Mutational analysis of a nanobody designed against a bacterial DUF995 domain-containing protein

The starting design is a 120-residue nanobody (VHH) modelled against a bacterial DUF995 domain-containing protein. All structures and binding outcomes here come from prediction rather than experiment.

Target sequence: MKRMLLASAILALSAGAALADNLAGYYGNTVVITAPDGKVTKSKVNADKSYSSVLPDGTTTQGTWAWKDDKTACFTQVTPAPAADQAPACFAIDAHKVGDSWSTKTPDGKAEIKYSLVAG

Starting nanobody: DVQLVESGGGLVQAGGSLGLSCAASGTTLSNYDVGWYRQAPGKQREMVATSFGGFITFYADSAKGRFTISRDNAKNTVYLQMNSLKPEDTAVYYCNYAKRLSSSDYENYWGQGTQVTVSS

The predicted pose of the binder on its target:
């Protein structure tokens, strides 16, 4: 009887933590990233903890990702082999779904990096 | 506390090359997006090169094909290699470490600036 309240709290926490992760809408889909100079990177982030990116010059990178905290994901390149001193790249991740477009400002506030999440 | 120390500035002939470096202490480079900015006399500071999380690198039009940003996470240092320098590249160059907190808010750190002078 006393354990039912803990089960309810666990279910609420589980729904909030696991299913509401900020990458849930990205899995199996493509983030199209447009730099201020118009160059495009396309990235796929997958639920199996893999990712791939196609850079503006057409080259591909691949690797794995993991959460650093509830909002920050870190991406470790595997292919091509990273430089020996290359650390994972970490990003604050906002929740999005297919059809969303959004932007972030550059650190000087003068330009934007544009994003869209597209199916497939 | 975080401190950024720039070096490598100086006087160089037009057509020459110069390498800038920016060593960080009090933090870990892998936690930040990095950039180089410059300010010419009488002008506003402008972005020269930016690297976001190892996925996105972009350059100002004036720098494309001539400048290369890179990072060495083991040495906690970011670099700007400048080739084919022109008198118009004369400016104070600043490095920037930025951690995005939201779409338009950053935890920013700036170096003291290093003077680059390109003579004809």
């Amino acid at each position: 009887m006393k354990r039912m309240l803990l089960a309810s709290a666990i279910l609420a926490l589980s729904a909030g933590a696991a299913l509401a992760d900020n990458l849930a809408g990205y899995y199996g889909n493509t983030v199209v990233i447009t730099a201020p100079d118009g160059k495009v990177t396309k990235s796929k982030v997958n639920a199996d903890k893999s990712y791939s990116s196609v850079l503006p010059d057409g080259t591909t990178t691949q690797g794995t990702w993991a959460w650093k905290d509830d909002k920050t994901a870190c991406f470790t390149q595997v292919t091509p082999a990273p430089a020996a001193d290359q650390a994972p790249a970490c990003f604050a991740i906002d929740a999005h779904k297919v059809g969303d477009s959004w932007s972030t400002k550059t650190p000087d506030g003068k330009a934007e990096i544009k994003y869209s999440l597209v199916a497939g | 506390d975080v401190q950024l120390v720039e070096s490598g500035g100086g006087l160089v002939q037009a057509g020459g090359s110069l390498g800038l470096s920016c060593a960080a202490s009090g933090t870990t480079l892998s936690n930040y997006d990095v950039g180089w900015y410059r300010q010419a006399p009488g002008k506003q500071r402008e972005m020269v090169a930016t690297s976001f999380g190892g996925f996105i690198t972009f350059y100002a039009d004036s720098a494309k094909g001539r400048f290369t940003i890179s990072r060495d996470n083991a040495k906690n240092t970011v670099y700007l290699q400048m080739n084919s320098l022109k008198p118009e590249d004369t400016a104070v160059y600043y490095c920037n470490y930025a951690k995005r907190l939201s779409s338009s808010d950053y935890e920013n750190y700036w170096g003291q600036g290093t003077q680059v002078t390109v003579s004809s």

Residues are numbered sequentially along each chain, not by an antibody scheme. In CDR2, the nanobody's Phe55 rests against an aromatic cluster formed by target Tyr51, Phe75 and Phe91. Beside it, Ile56 meets target Ile33, Phe58 covers target Pro36 and Asp37, and Phe52 lies against target Pro107 and Ile113. CDR3 follows the target from Thr104 to Pro107, using Ala98, Arg100 and Tyr106. Framework Lys64 forms a salt bridge with target Asp37. Each round mutates the incumbent, the best nanobody so far, and is compared with it.

Round 1. Mutating threonine 57 to isoleucine is expected to make no difference. Neither side chain keeps a steady contact with the target, so the added hydrocarbon has no evident partner. Thr57 stays.

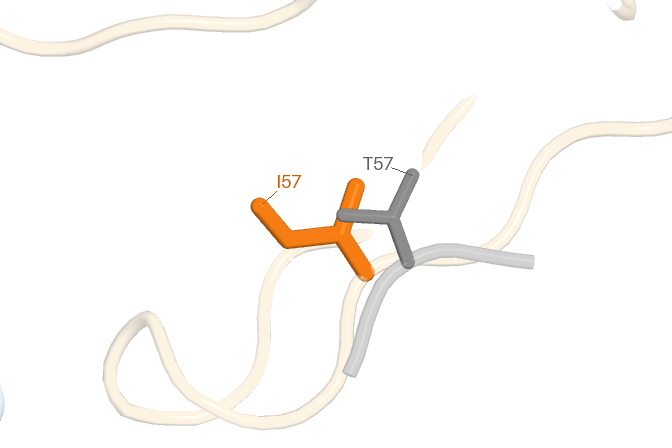
Threonine 57 to isoleucine, with no target residue near enough to draw; close-ups show old side chains in gray, new ones in orange and target residues in blue. Only one of the repeated predictions is pictured each time, with dashes for its possible hydrogen bonds; the text follows the consensus of the predictions, so the two can differ.

Round 2. Together, glycine 53 to asparagine, serine 103 to alanine and serine 104 to aspartate are expected to help. Asn53 rests on target Ala89, which glycine only grazed, and nearby Phe55 gains a backbone hydrogen bond to target Thr41. Ala103 remains peripheral and Asp104 finds no steady partner. A better-seated CDR2 is a plausible cause, although the mutations are not separated. This variant becomes the incumbent.

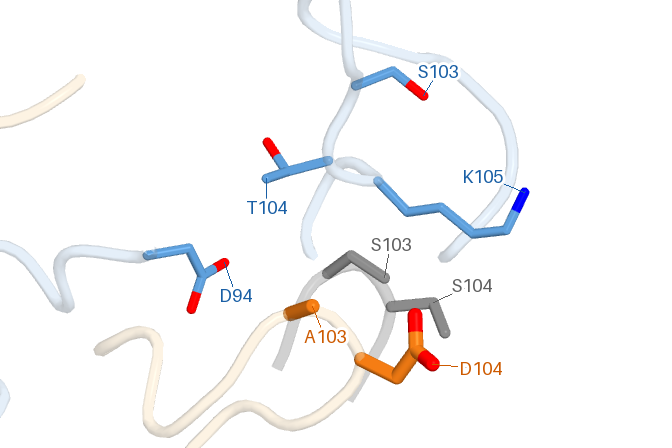
Serine 103 to alanine and serine 104 to aspartate, with target Asp94, Ser103, Thr104 and Lys105.

Round 3. Tyrosine 59 to glutamate, arginine 100 to lysine and tyrosine 106 to methionine leave predicted binding about level. Lys100 trades arginine's hydrogen bonds to target Thr104 and Lys105 for a salt bridge with target Asp94. Position 59 loses its backbone hydrogen bond to target Asp37, and Met106 only brushes the segment that tyrosine gripped. New packing by Met47, Asn96 and Asn108 against target Thr106 and Pro107 may offset these losses. The incumbent stands.

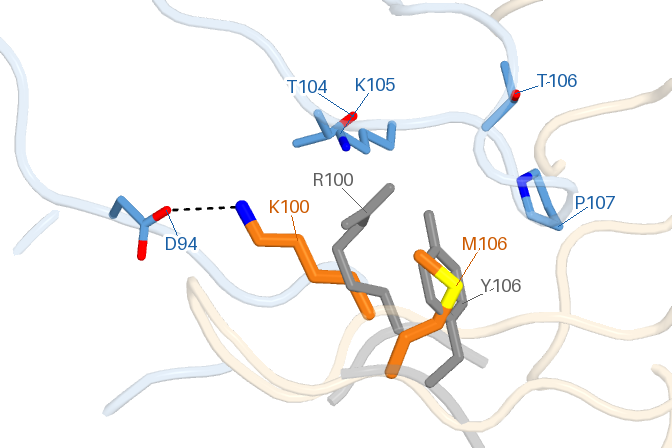
Arginine 100 to lysine and tyrosine 106 to methionine, with target Asp94 and Thr104 through Pro107.

Round 4. Phenylalanine 55 to tryptophan is expected neither to help nor to hurt. The larger ring meets the same target residues, Tyr51, Phe75, Ala89 and Phe91, but the backbone hydrogen bond to target Thr41 disappears. Arg100 also shifts a hydrogen bond from target Thr104 to the backbone of target Ala92. The cluster appears to accept either ring, and Phe55 is retained.

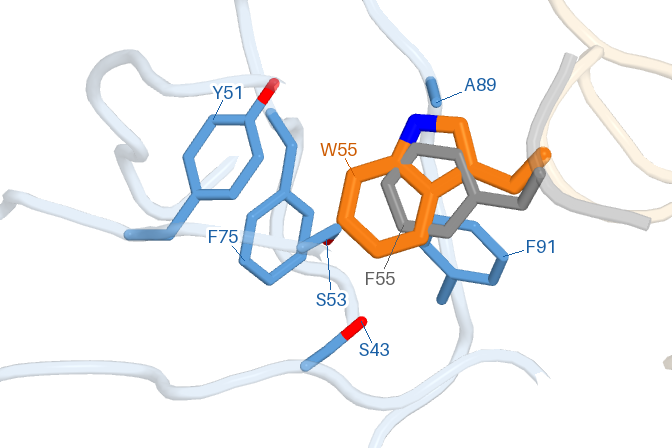
Phenylalanine 55 to tryptophan, among target Tyr51, Phe75, Ala89 and Phe91.

Round 5. Phenylalanine 58 to tyrosine with arginine 100 to serine is expected to hurt badly. The nanobody can no longer be placed reliably on the target. Serine is probably too short to reproduce arginine's contacts with target Thr104 and Lys105, while tyrosine adds a hydroxyl to a ring that lay against target Ala35, Pro36 and Asp37. Either could be responsible, and neither is kept.

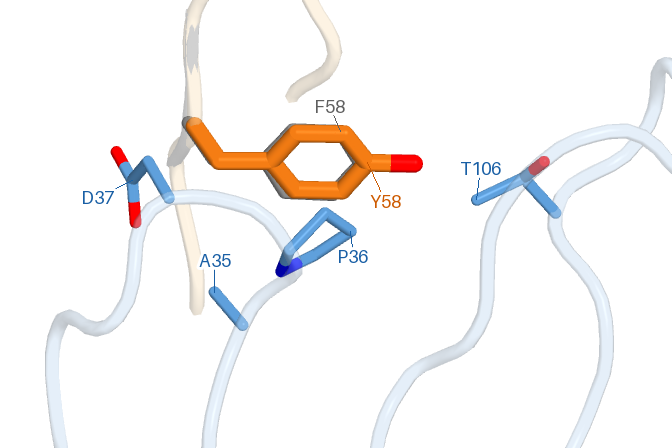
Phenylalanine 58 to tyrosine, overlaid on the incumbent's pose, with target Ala35, Pro36, Asp37 and Thr106.

Round 6. Combining phenylalanine 52 to tryptophan, alanine 98 to leucine, arginine 100 to glycine and leucine 101 to alanine is also expected to hurt severely. No dependable binding mode emerges. Larger side chains at 52 and 98 may crowd target Ile113 and Pro107, and glycine removes the Arg100 side chain while making CDR3 more flexible. The set is discarded.

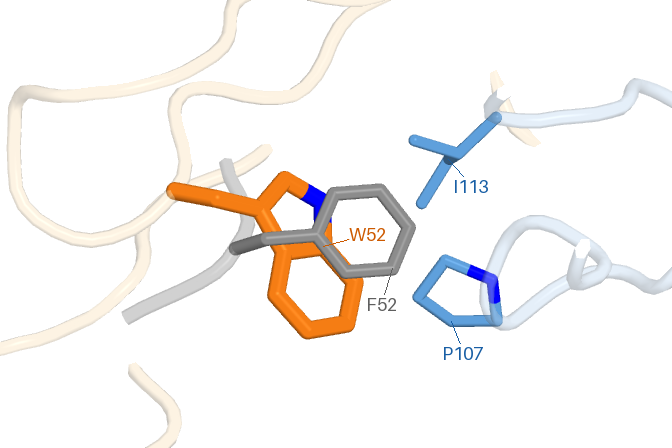
Phenylalanine 52 to tryptophan, near target Pro107 and Ile113.

Round 7. The pair isoleucine 56 to tyrosine and tyrosine 106 to serine is expected to hurt. The variant's placement is uncertain, so only the old contacts offer clues. Ile56 made a compact hydrophobic contact with target Ile33, where a long ring may fit poorly. Tyr106 lay along target Lys105, Thr106 and Pro107, a stretch too long for serine to cover. Both original residues remain.

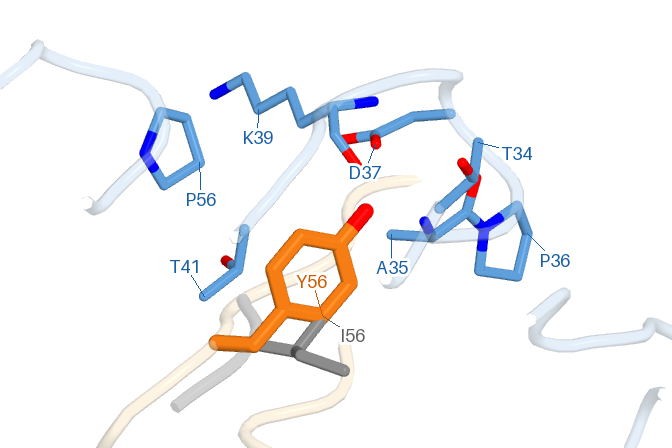
Isoleucine 56 to tyrosine, overlaid on the incumbent's pose, with target Thr34 through Asp37, Lys39, Thr41 and Pro56.

Round 8. With phenylalanine 55 to serine, isoleucine 56 to tryptophan, tyrosine 59 to valine and arginine 100 to tyrosine, the mutations are expected to hurt greatly. The prediction settles on no clear pose. Removing the ring from the target's aromatic cluster is a likely contributor, as is extra bulk against target Ile33, but the individual effects are unresolved. None is adopted.

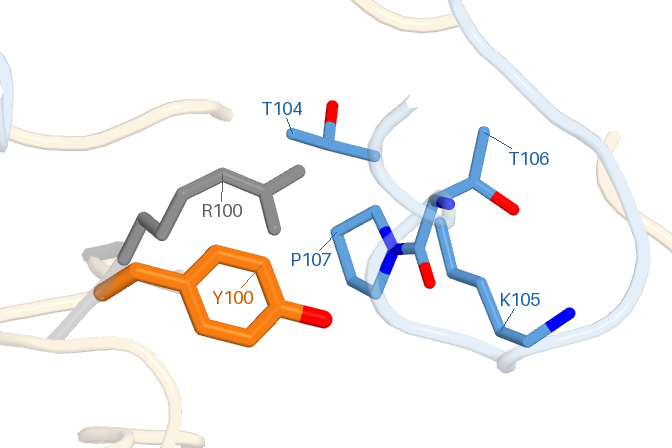
Arginine 100 to tyrosine, overlaid on the incumbent's pose, with target Thr104 through Pro107.

Round 9. Tyrosine 59 to arginine, asparagine 96 to arginine and tyrosine 106 to aspartate are jointly expected to hurt a great deal. Again the complex has no reliable geometry. Positions 96 and 106 both bordered target Pro107, whose nonpolar ring offers nothing to compensate a buried charge, which may explain the loss. The incumbent is unchanged.

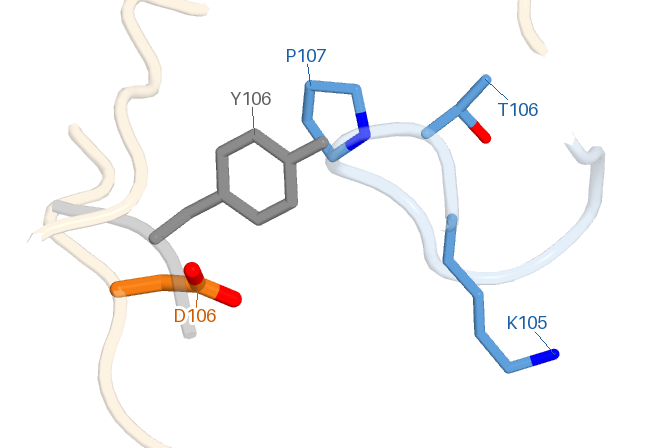
Tyrosine 106 to aspartate, overlaid on the incumbent's pose, with target Lys105, Thr106 and Pro107.

Round 10. Aspartate 33 to phenylalanine with phenylalanine 55 to tryptophan is expected to help substantially. Asp33 had no steady partner, whereas Phe33 lies against target Pro107 and Ile113, bringing CDR1 onto a hydrophobic patch. Trp55 preserves the contacts of Phe55, including the backbone hydrogen bond to target Thr41. Ile56 now also reaches target Ile113, and Asp104 hydrogen-bonds to the backbone of target Lys105. Because Trp55 alone was neutral in round 4, the gain probably comes from Phe33, by itself or in concert with the tryptophan. Both carry forward.

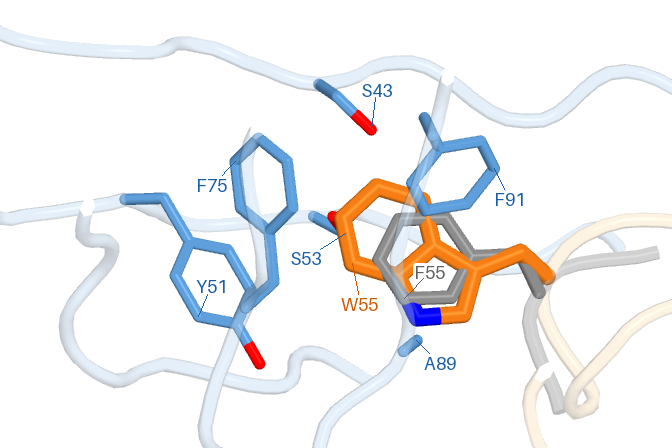
Phenylalanine 55 to tryptophan, with target Ser43, Tyr51, Ser53, Phe75, Ala89 and Phe91.

Round 11. Asparagine 31 to proline, phenylalanine 52 to leucine and alanine 98 to glycine are together expected to hurt. Pro31 gains contact with target Cys90 and Leu52 still meets target Phe91, but Gly98 scarcely reaches target Pro107. Backbone hydrogen bonds from Trp55 to target Thr41 and from Ala103 to target Lys105 are lost, as is the contact of Ile56 with target Ile113. This suggests a general loosening, and the variant is dropped.

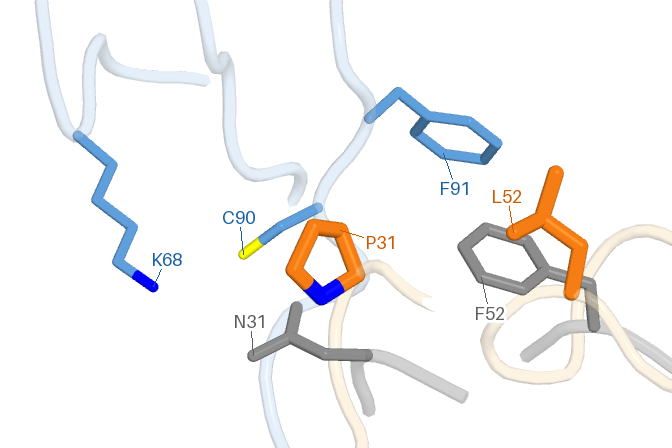
Phenylalanine 52 to leucine and asparagine 31 to proline, with target Lys68, Cys90 and Phe91.

Round 12. No appreciable change is expected from asparagine 108 to histidine. Histidine packs against target Pro107 and hydrogen-bonds to its backbone, where asparagine made only glancing contact. However, Phe58 loses target Ala35 and Thr106, and Lys64 loses its packing on target Asp37, so the gains and losses may cancel. Asn108 is retained.

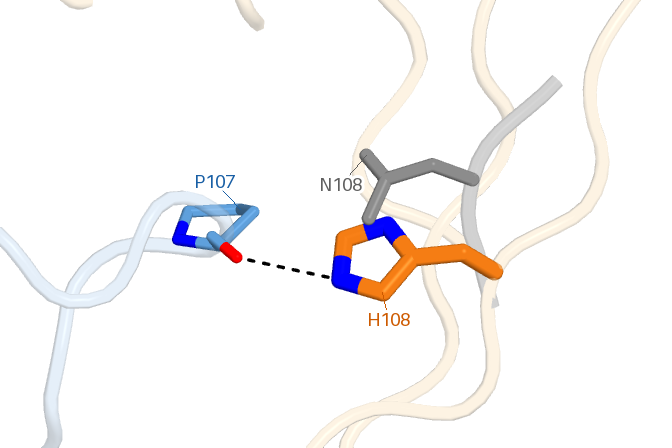
Asparagine 108 to histidine, beside target Pro107.

Round 13. Serine 30 to threonine, phenylalanine 52 to glutamine, threonine 57 to isoleucine and phenylalanine 58 to leucine are expected to hurt as a group. Positions 30 and 57 stay marginal. Gln52 puts a polar amide against target Phe91, and the smaller Leu58 no longer covers target Asp37. Asp104 also loses its hydrogen bond to target Lys105. Removal of the aromatic rings is a plausible cause. The incumbent holds.

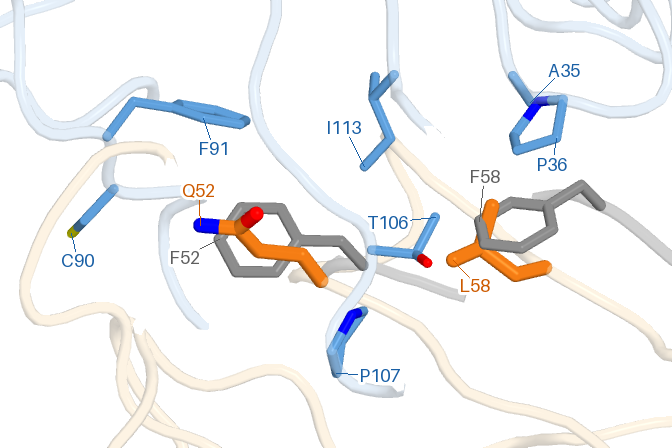
Phenylalanine 58 to leucine and phenylalanine 52 to glutamine, with target Ala35, Pro36, Phe91 and Thr106.

Round 14. Reverting tryptophan 55 to phenylalanine, alanine 103 to serine and aspartate 104 to serine is expected to hurt. Here Phe55 keeps target Ala89 and Phe91 but falls short of target Tyr51 and Phe75. Ser103 preserves the backbone pairing with target Lys105, while Ser104 loses aspartate's hydrogen bond to that residue. Either the shallower ring contact or the missing bond could account for the decline. The reversions are not kept.

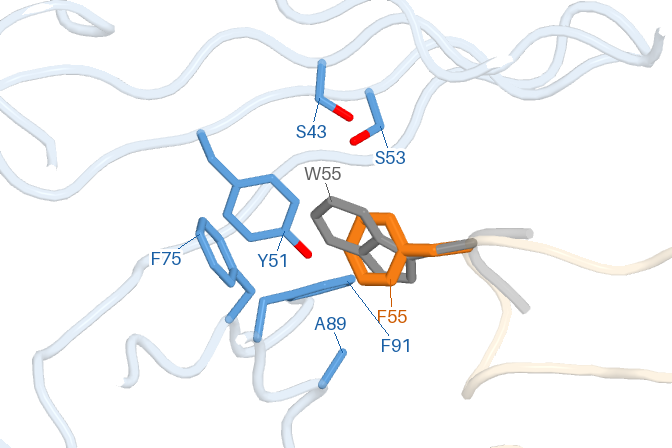
Tryptophan 55 to phenylalanine, with target Tyr51, Phe75, Ala89 and Phe91.

Round 15. On its own, phenylalanine 33 to valine is expected to hurt. Valine touches target Pro107 but not Ile113, apparently being too short to span the patch. Phe52 shifts from target Phe91 to Ile113, and Ala103 loses its backbone pairing with target Lys105. Phe33 stays.

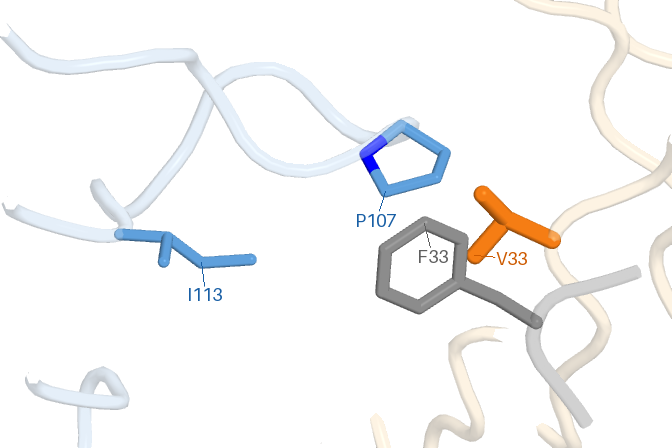
Phenylalanine 33 to valine, with target Pro107 and Ile113.

Round 16. Phenylalanine 33 to methionine is expected to hurt sharply. Methionine reaches both target Pro107 and Ile113, so its own contacts do not explain the size of the loss. Elsewhere, the backbone hydrogen bonds of Trp55 and Ala103 disappear and Ile56 leaves target Ile113. Taken with valine, this suggests that hydrophobicity is insufficient and that a flat, rigid ring steadies the surrounding interface. Phe33 is again retained.

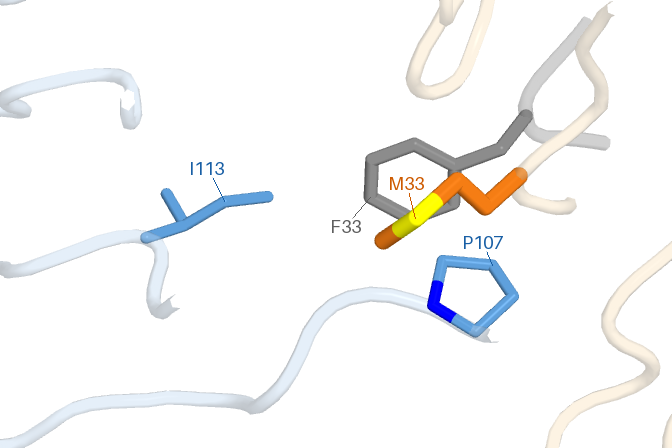
Phenylalanine 33 to methionine, with target Pro107 and Ile113.

Round 17. Threonine 57 to isoleucine, applied to the current incumbent, is expected to help. Threonine only skirted target Ala35, Asp37 and Lys39, whereas isoleucine makes a nonpolar contact with target Pro56. Trp55 adds target Leu55, and Asn31 packs against target Cys90 and hydrogen-bonds to its backbone. The same mutation was neutral in round 1, so intervening mutations have probably brought this position within reach of the target. Ile57 joins the incumbent.

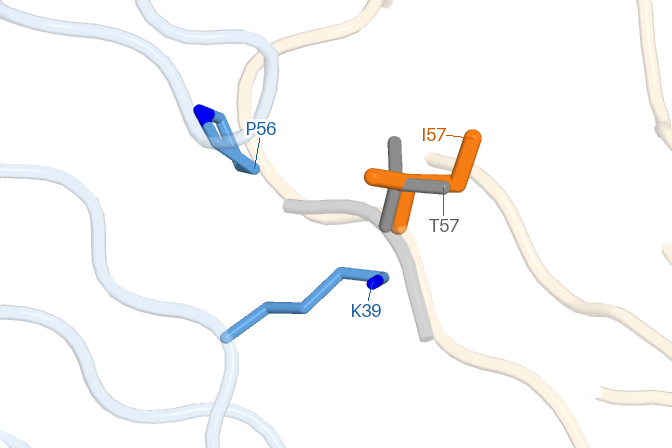
Threonine 57 to isoleucine, with target Lys39 and Pro56.

Round 18. Leucine 29 to valine, glycine 54 to threonine, arginine 100 to phenylalanine and asparagine 108 to histidine are expected to help in combination. Phe100 rests on target Thr104, with which arginine had by now only slight contact, and His108 engages target Pro107 as in round 12. Val29 has no steady partner and Thr54 is peripheral, but neighboring Asn53 gains hydrogen bonds to the backbone of target Ala87 and Pro88. Thr50 also reaches target Pro107. These gains appear to outweigh the loss of Arg45's backbone hydrogen bond to target Lys110 and of the contacts with target Leu55 and Pro56. No single mutation can be credited, and all are kept.

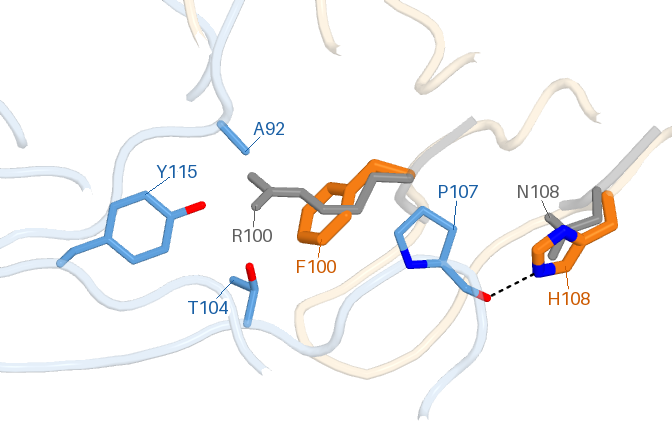
Arginine 100 to phenylalanine and asparagine 108 to histidine, with target Ala92, Thr104, Pro107 and Tyr115.

The round 18 variant is the best overall, with a confidently modelled interface and far better predicted binding than the starting design.

Final nanobody: DVQLVESGGGLVQAGGSLGLSCAASGTTVSNYFVGWYRQAPGKQREMVATSFNTWIIFYADSAKGRFTISRDNAKNTVYLQMNSLKPEDTAVYYCNYAKFLSADDYEHYWGQGTQVTVSS

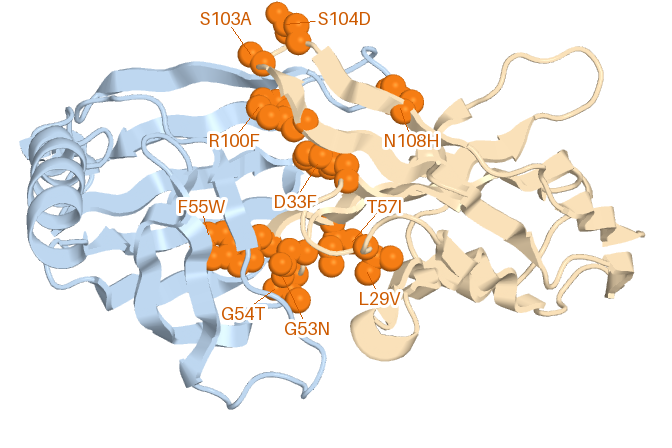
The final complex, with the target in pale blue, the nanobody in pale orange and side chains that differ from the start as orange spheres.

The predictions favor a binder that covers two hydrophobic sites on this target. The patch at target Pro107 and Ile113 prefers phenylalanine at nanobody position 33, the best-supported preference here, with Ala98 and His108 alongside. The cluster of target Tyr51, Phe75, Ala89 and Phe91 takes an aromatic ring at position 55, tryptophan in the best designs. Around these sites, the favored designs place Phe52 on target Phe91, a compact Ile56 on target Ile33 and Ile113, and Phe58 across target Ala35 to Asp37. Along target Thr104 to Pro107, they use Phe100 and Tyr106, and position 100 need not be charged. Hydrogen bonds go chiefly to the target's backbone, through Asn53, Ala103, Tyr106 and His108. Isoleucine at 57 is favored only in some backgrounds.

The predictions disfavor aspartate, valine or methionine at position 33. On the weaker evidence of combined mutations, they also argue against removing the rings at 52, 55 or 58, enlarging position 56, shrinking 100 or 106 to very small residues, and placing charges against target Pro107.